Editing a nanobody against a bacterial sulfur carrier

The starting design was a nanobody with no reliably predicted position on its target, the sulfur carrier subunit of bacterial molybdopterin synthase. All structures and binding effects described here were computed, not measured in a laboratory.

Target: MVEAKVQFFGPVRGIVRKKEQIVVLDDGATLRGLLEELGRSNGPEFQCYIVVEGATLNPALLVALNGQSVDRIQNLDTPLPHGSVVDVMLAVPIKGG

Starting nanobody: QVQLVESGGGLVQPRGSLRLSCAASGFTLDDAYVSWYRQAPGKEREMVSTIFRGGDYTNYSDSVKGRFTISRDNAKNTVYLHMNSLKPEDTAVYYCNAETPDYEPWGQGTQVTVSS

Predicted starting complex, target first:
Amino acid sequence: MVEAKVQFFGPVRGIVRKKEQIVVLDDGATLRGLLEELGRSNGPEFQCYIVVEGATLNPALLVALNGQSVDRIQNLDTPLPHGSVVDVMLAVPIKGG
Amino acid sequence: QVQLVESGGGLVQPRGSLRLSCAASGFTLDDAYVSWYRQAPGKEREMVSTIFRGGDYTNYSDSVKGRFTISRDNAKNTVYLHMNSLKPEDTAVYYCNAETPDYEPWGQGTQVTVSS
């Protein structure tokens, strides 16, 4: 089993309604698998940002793995070490303010 | 108190340059995601640039990519937005935001006006 801690930053917290989420995946799980599980567990509004067709993420989704950014096109099949920290942020317009 | 203060805005001619500063007090920016946003009259506030908390990556909106550079100065607890090749459509109030586990402060904004 691979355990990952997902941390949510910025406006995405209003969509997922949490600051963090612990995700447990099968051995050999990848970042792609983690993102797909987040899409399944956080409802359809969030799932629309987790469109993982081939290697493509929604350009508004910013992801970092263990403090290192993940390009929206590259390395979704990177294996997740046990105890990984994954940061998730949306770069969307903020109304008002 | 946790505070961000923007500075460096002003009136500039097209193709001119400005450097905006976002100085933090009461907390360190070392582990924060720091973003610049801007809001033009009658428009929604939009993201301009973000520097990741690890410091290894920067992100830019398509409208500013290649012209603006975000950077971090650890010694001054400050993030900068270097704006080059300014256009009238860059006219806006520019806001700094920091995202940490505990705080999400915003600055009060600094006006950038690019004359046409």

Numbering runs sequentially along each chain, without an antibody scheme. Each mutant was made from, and compared with, the best design so far, the incumbent.

1. Glutamate 99 to aspartate, in the binder's CDR3 loop, left the ranking about level. The shorter side chain kept its charge, but neither version settled on the target, and the start remained the incumbent.

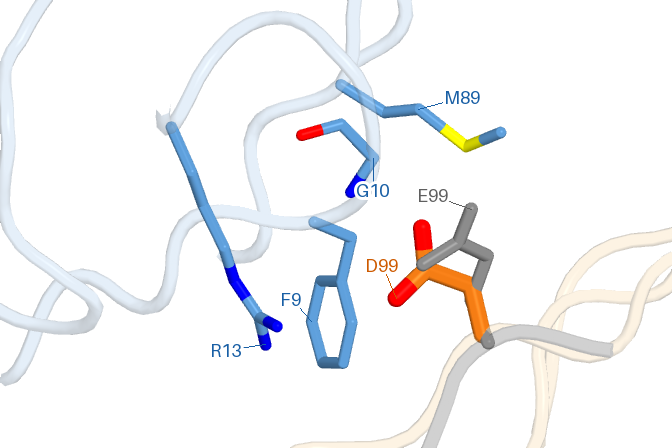
Glutamate 99 to aspartate near Phe9, Gly10 and Arg13, with the old side chain gray, the new one orange and target residues blue. Each close-up shows one of several predicted models, with close polar atoms joined by dashes; some don't hold up in repeat predictions, and the text doesn't count them.

2. Tyrosine 33 to glycine, in CDR1, ranked lower. The edit removed an aromatic ring, but with the placement still uncertain, no particular contact could be blamed.

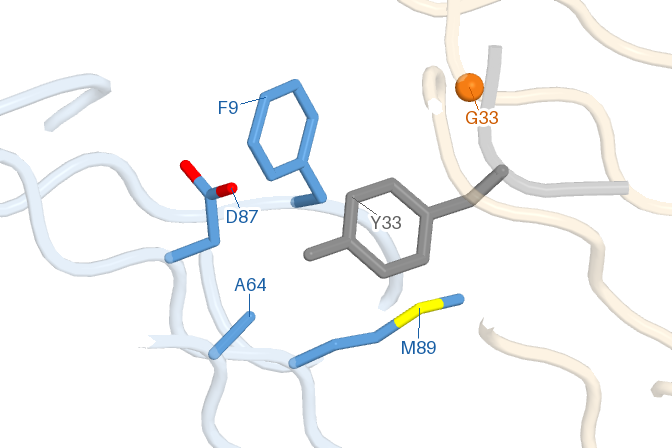
Tyrosine 33 to glycine near the target's Phe9, Asp87 and Met89.

3. Asparagine 59 to histidine, in CDR2, improved the modelled interface and was kept. A credible pose appeared, with histidine against the target's Leu62 and Ala91. Its flat ring probably covered these nonpolar side chains better than a small amide could.

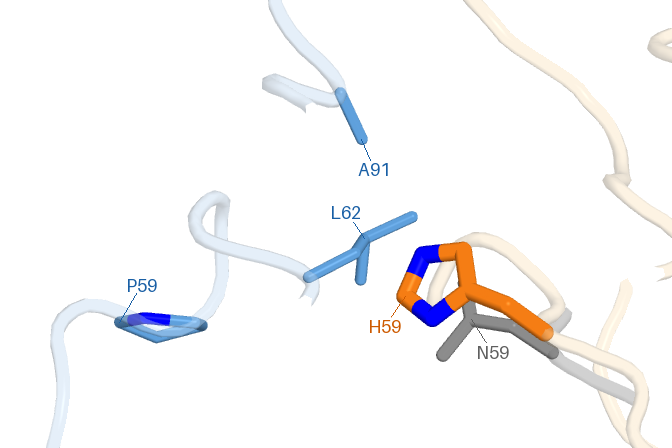
Asparagine 59 to histidine beside the target's Leu62 and Ala91.

4. Tyrosine 57 to alanine, also in CDR2, came out ahead in the prediction and was carried forward. Tyrosine had rested on the target's Ser69, which alanine only grazed, and the binder's Glu104 stopped packing against target Arg13. These losses did not explain the gain.

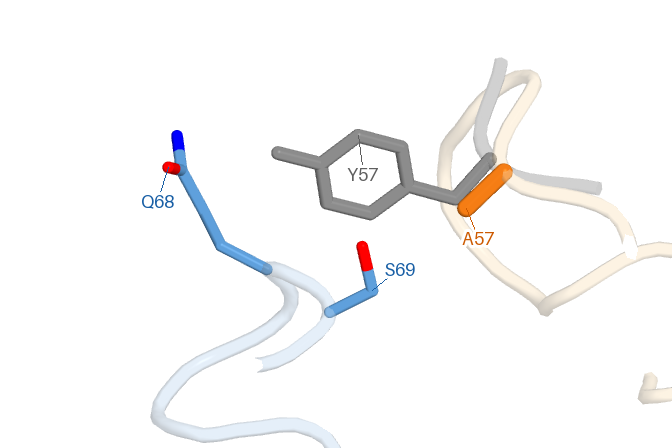
Tyrosine 57 to alanine beside the target's Gln68 and Ser69.

5. Glutamate 104 to phenylalanine, in CDR3, made little predicted difference, so the incumbent stayed. A salt bridge to the target's Arg13 gave way to packing against Arg13 and Lys19, apparently an even trade.

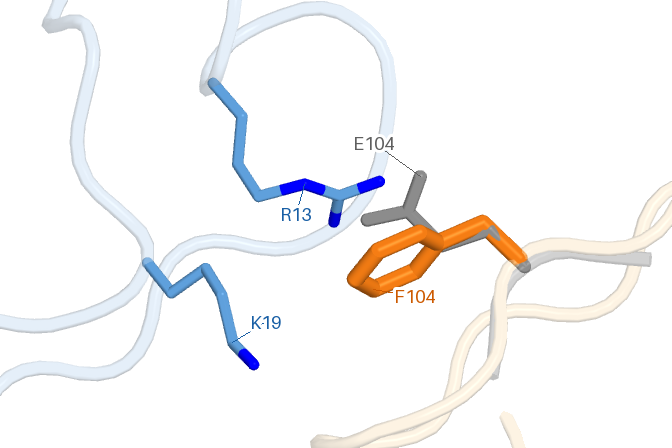
Glutamate 104 to phenylalanine with the target's Arg13 and Lys19.

6. Arginine 53 to tyrosine, in CDR2, made predicted binding far weaker. Arginine had engaged three target strand residues, hydrogen bonding to Gln7, packing on Phe9 and forming a salt bridge with Asp87. With neutral tyrosine, the binder no longer had a dependable pose.

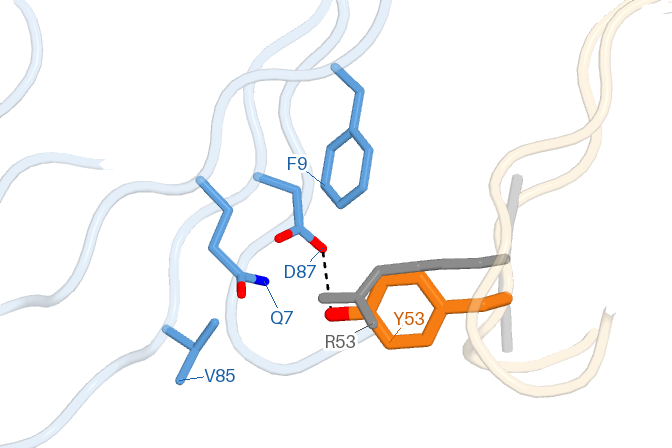
Arginine 53 to tyrosine near the target's Gln7, Phe9 and Asp87.

7. Arginine 53 to histidine also ranked far lower. The placement again became uncertain. Histidine is shorter and mostly uncharged, which suggested that the site needed arginine's reach and positive charge.

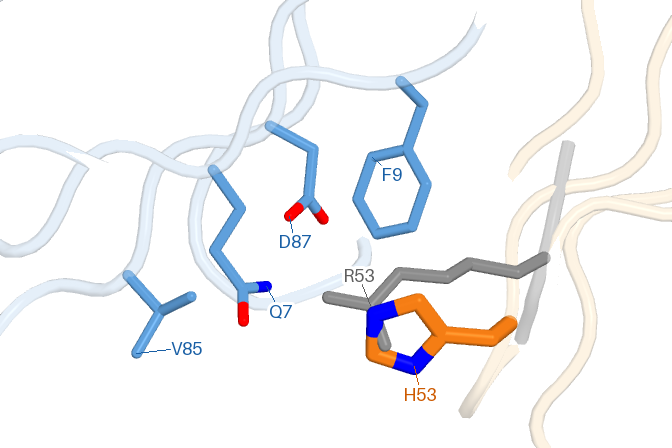
Arginine 53 to histidine near the target's Gln7, Phe9 and Asp87.

8. Glutamate 99 to aspartate with proline 101 to asparagine, both in CDR3, gave a better predicted binder and a new incumbent. Aspartate kept glutamate's Phe9 packing, Gly10 backbone hydrogen bond and Arg13 salt bridge, but no longer packed on Gly10. Asparagine retained proline's contact with Phe9 and added hydrogen bonds to the target backbone at Phe8 and Lys19, plausibly because it has donors that proline lacks. The binder's Thr100 lost a backbone bond to Arg13. This mutant alone could not apportion the credit.

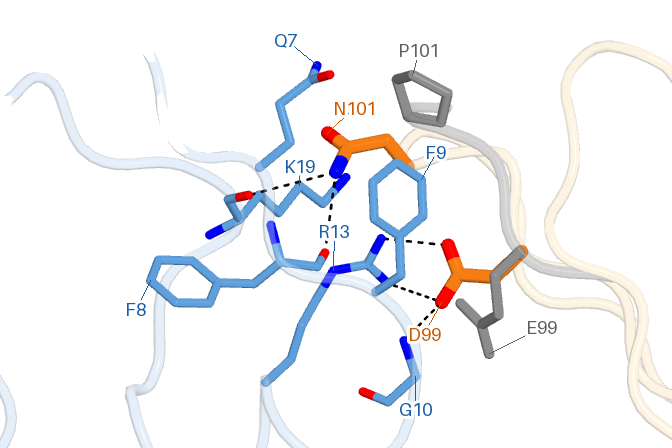
Glutamate 99 to aspartate and proline 101 to asparagine near the target's Phe8, Phe9, Gly10, Arg13 and Lys19.

9. Aspartate 99 to glutamate, reversing one of those edits, fell behind in the prediction. The longer side chain packed on the target's Phe9 and Gly10 but lost the hydrogen bond and salt bridge. The binder's Thr100 regained its bond, while Asn101 slipped off Phe9. Aspartate thus mattered alongside Asn101, perhaps by fitting the loop better.

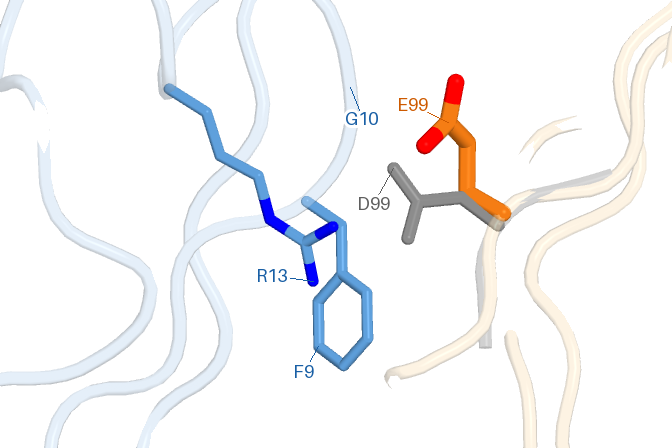
Aspartate 99 to glutamate beside the target's Phe9, Gly10 and Arg13.

10. Glycine 55 to serine, in CDR2, strengthened predicted binding and was retained. Glycine had made no consistent contact, and serine merely brushed the target's Gly67. Elsewhere, framework Arg45 gained a hydrogen bond to the backbone of target Gly97. The benefit may have been indirect, through a less flexible loop.

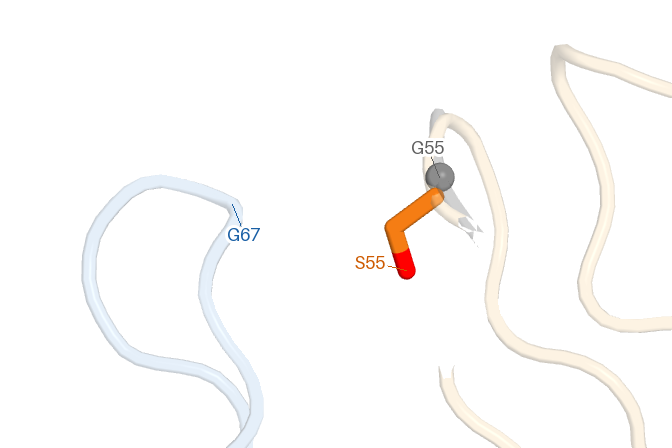
Glycine 55 to serine near the target's Gly67.

11. With serine 35 to proline, in CDR1, the modelled interface deteriorated sharply. Proline packed on the target's Met89, which serine had hardly reached, but the binder's Thr50 left Met89, His59 left Ala91, and Asn101 lost its bond to Phe8. Proline's constrained backbone probably distorted the binding face.

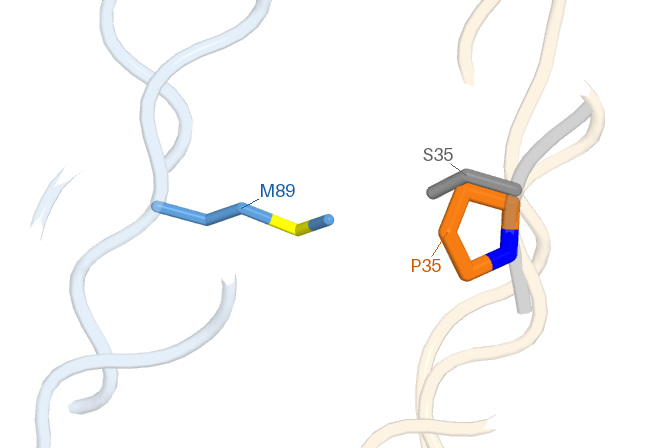
Serine 35 to proline beside the target's Met89.

12. Glutamate 104 to tryptophan ranked higher and became the incumbent. Packing replaced the salt bridge to the target's Arg13. The binder's Asn101 gained packing and a hydrogen bond with Gln7, and Asp102 formed a salt bridge with Lys19, although the Arg45 bond to Gly97 and one Asn101 bond to Lys19 disappeared. A broad indole can suit arginine's flat, charged tip. Phenylalanine had been tried in an earlier background, so ring size was not proven to be the cause.

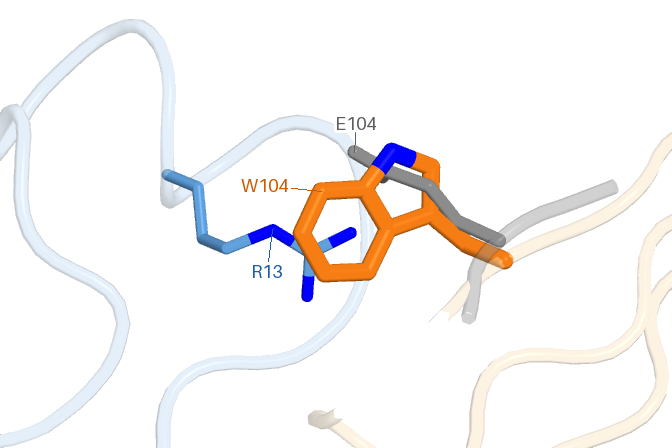
Glutamate 104 to tryptophan beside the target's Arg13.

13. Arginine 53 to tyrosine, repeated on this incumbent, was a much poorer predicted binder. Tyrosine held the hydrogen bond to the target's Gln7 but lost Phe9 and Asp87. The binder's Asn101 gained packing on Lys19, while Tyr33, Phe52 and His59 let go of Met89, Leu62 and Ala91, respectively. Arginine seemed to anchor the wider face.

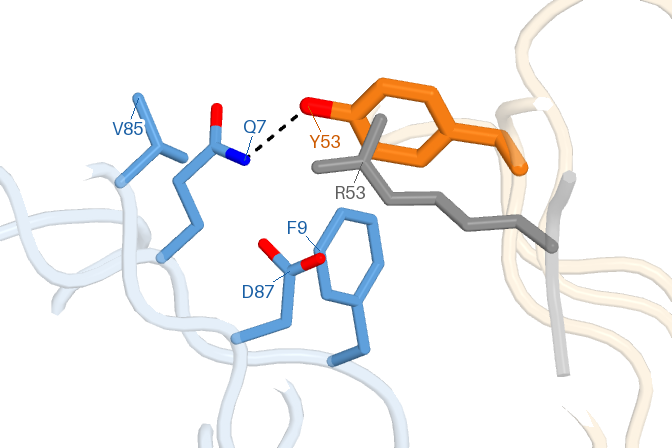
Arginine 53 to tyrosine with the target's Gln7, Phe9 and Asp87.

14. Asparagine 101 to tyrosine weakened predicted binding. The ring packed more widely and hydrogen bonded to the target's Glu20, but the bonds to Gln7 and the Phe8 backbone vanished, and the binder's Phe52 left Leu62. A compact amide apparently fitted this strand better.

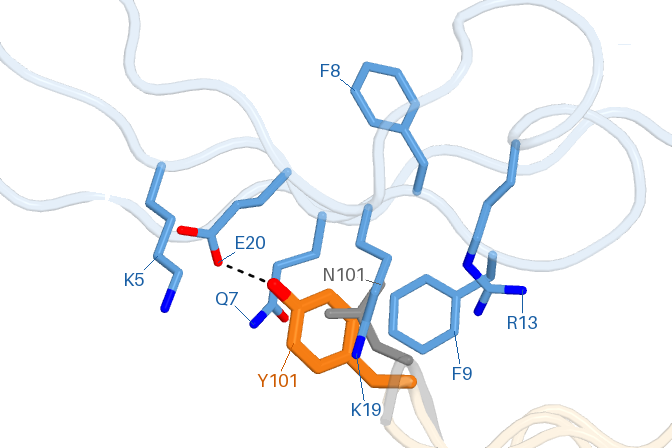
Asparagine 101 to tyrosine among the target's Gln7, Phe8, Phe9, Lys19 and Glu20.

15. Tyrosine 33 to isoleucine came out behind in the prediction. Tyrosine had spanned the target's Phe9, Asp87 and Met89 and hydrogen bonded to Asp87; isoleucine reached only Phe9. The binder's Met47 gained Met89 and Ser55 bonded to the Gly67 backbone, while Phe52 lost Ser69. Like glycine, isoleucine lacked the ring and hydroxyl that seemed to suit this mixed surface.

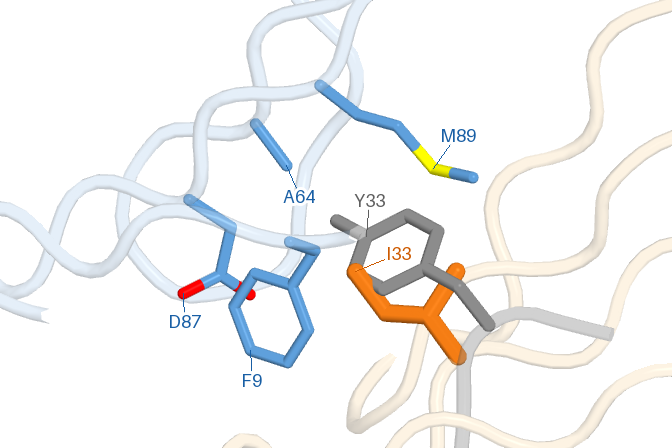
Tyrosine 33 to isoleucine near the target's Phe9, Asp87 and Met89.

16. Aspartate 99 to tryptophan ranked far lower. The indole lay against the target's Phe9, Gly10 and Arg13 without the hydrogen bond or salt bridge. The binder's Arg45 gained packing on Ile94, but Arg53 and Asn101 both lost their bonds to Gln7, and Phe52 lost Leu62. The added bulk probably displaced these neighbors.

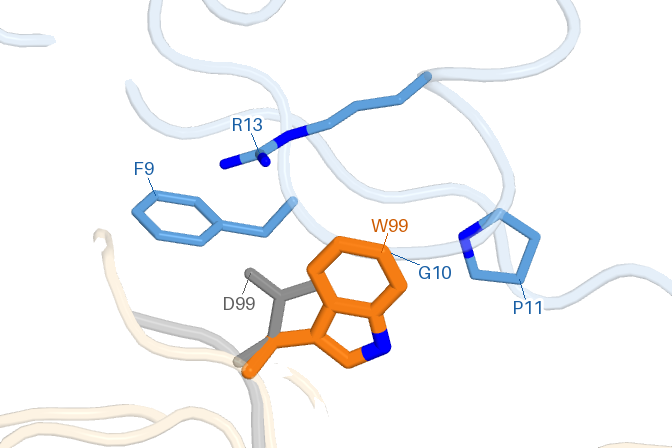
Aspartate 99 to tryptophan beside the target's Phe9, Gly10 and Arg13.

17. Threonine 50 to isoleucine, in CDR2, with aspartate 99 to glutamate made a poorer predicted binder. Threonine had packed on the target's Met89; isoleucine only skimmed it and Leu62. The binder's Phe52 shifted from Leu62 to Met89, Arg53 lost its Gln7 bond and His59 lost Ala91, though Thr100 and Asn101 gained backbone bonds. Glutamate kept the salt bridge and hydrogen bond this time, so their loss could not explain both of its setbacks. Isoleucine's own effect remained unresolved.

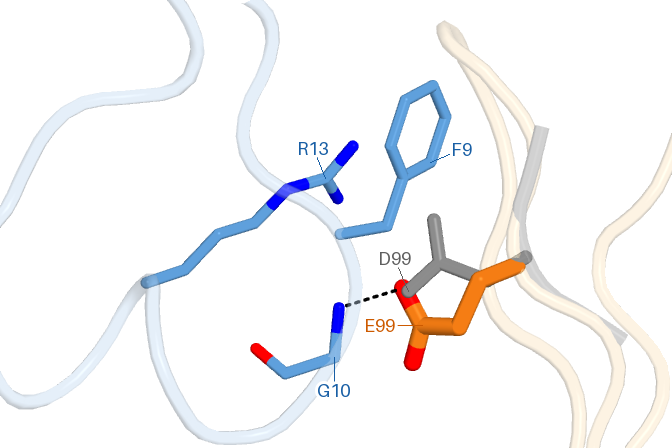
Aspartate 99 to glutamate near the target's Phe9, Gly10 and Arg13.

18. Asparagine 101 to arginine made the modelled interface deteriorate badly. Arginine formed a salt bridge with the target's Glu20 but approached positively charged Lys5 and gave up the Phe8 backbone bond. The binder's Trp104 gained packing on Gly10 and Pro11, while Asp102 lost its salt bridge, Arg53 its Gln7 bond and Phe52 its Leu62 contact. Repulsion probably compounded the poor fit of a larger residue.

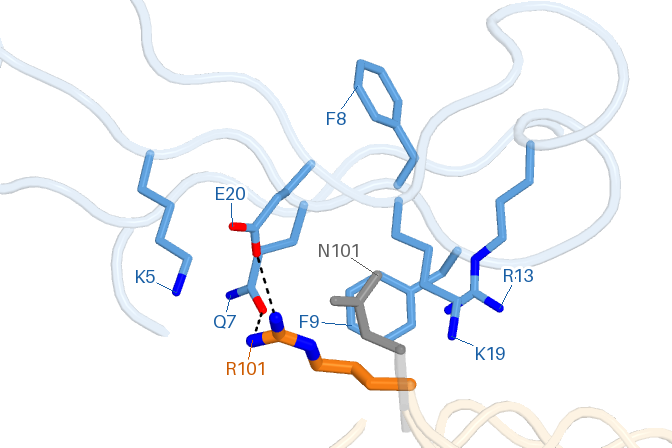
Asparagine 101 to arginine among the target's Lys5, Gln7, Phe8, Lys19 and Glu20.

The best design was mutant 12, which ranked far above the start and had a confidently predicted interface. It carried Ser55, Ala57, His59, Asp99, Asn101 and Trp104.

Final nanobody: QVQLVESGGGLVQPRGSLRLSCAASGFTLDDAYVSWYRQAPGKEREMVSTIFRGSDATHYSDSVKGRFTISRDNAKNTVYLHMNSLKPEDTAVYYCNADTNDYWPWGQGTQVTVSS

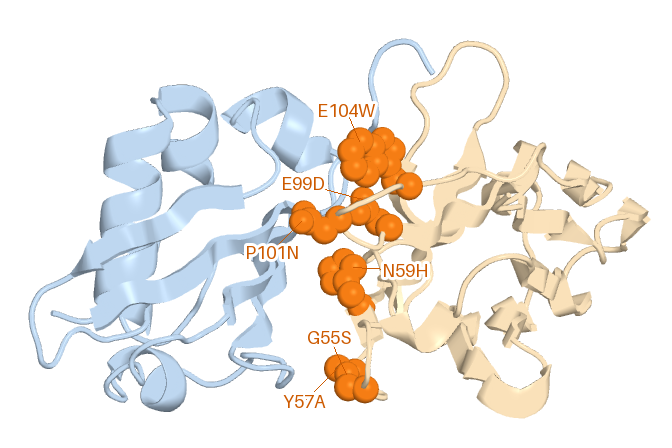
The final complex, with the target pale blue, the binder pale orange and side chains that differ from the start as orange spheres.

The predictions favored a binder that surrounded the target's Phe9 while satisfying the polar groups nearby. That meant arginine at binder position 53 and tyrosine at 33, both engaging Asp87, a short acid at 99 for Gly10 and Arg13, and a compact amide at 101 for Gln7 and the target backbone. Tryptophan at 104 covered Arg13, and Asp102 paired with Lys19.

Alongside, the binder's His59, Phe52, Thr50 and Met47 covered the target's nonpolar Leu62, Ala64, Met89 and Ala91, with small residues preferred at 55 and 57. Framework Tyr37, Glu44, Arg45 and Trp106 held the target's tail at Pro93 and Ile94, though no edit tested them.

The predictions disfavored replacing Arg53 or Tyr33, placing proline at 35, and enlarging 99 or 101, especially with a positive charge near the target's Lys5. New local contacts generally did not pay when established ones were lost elsewhere.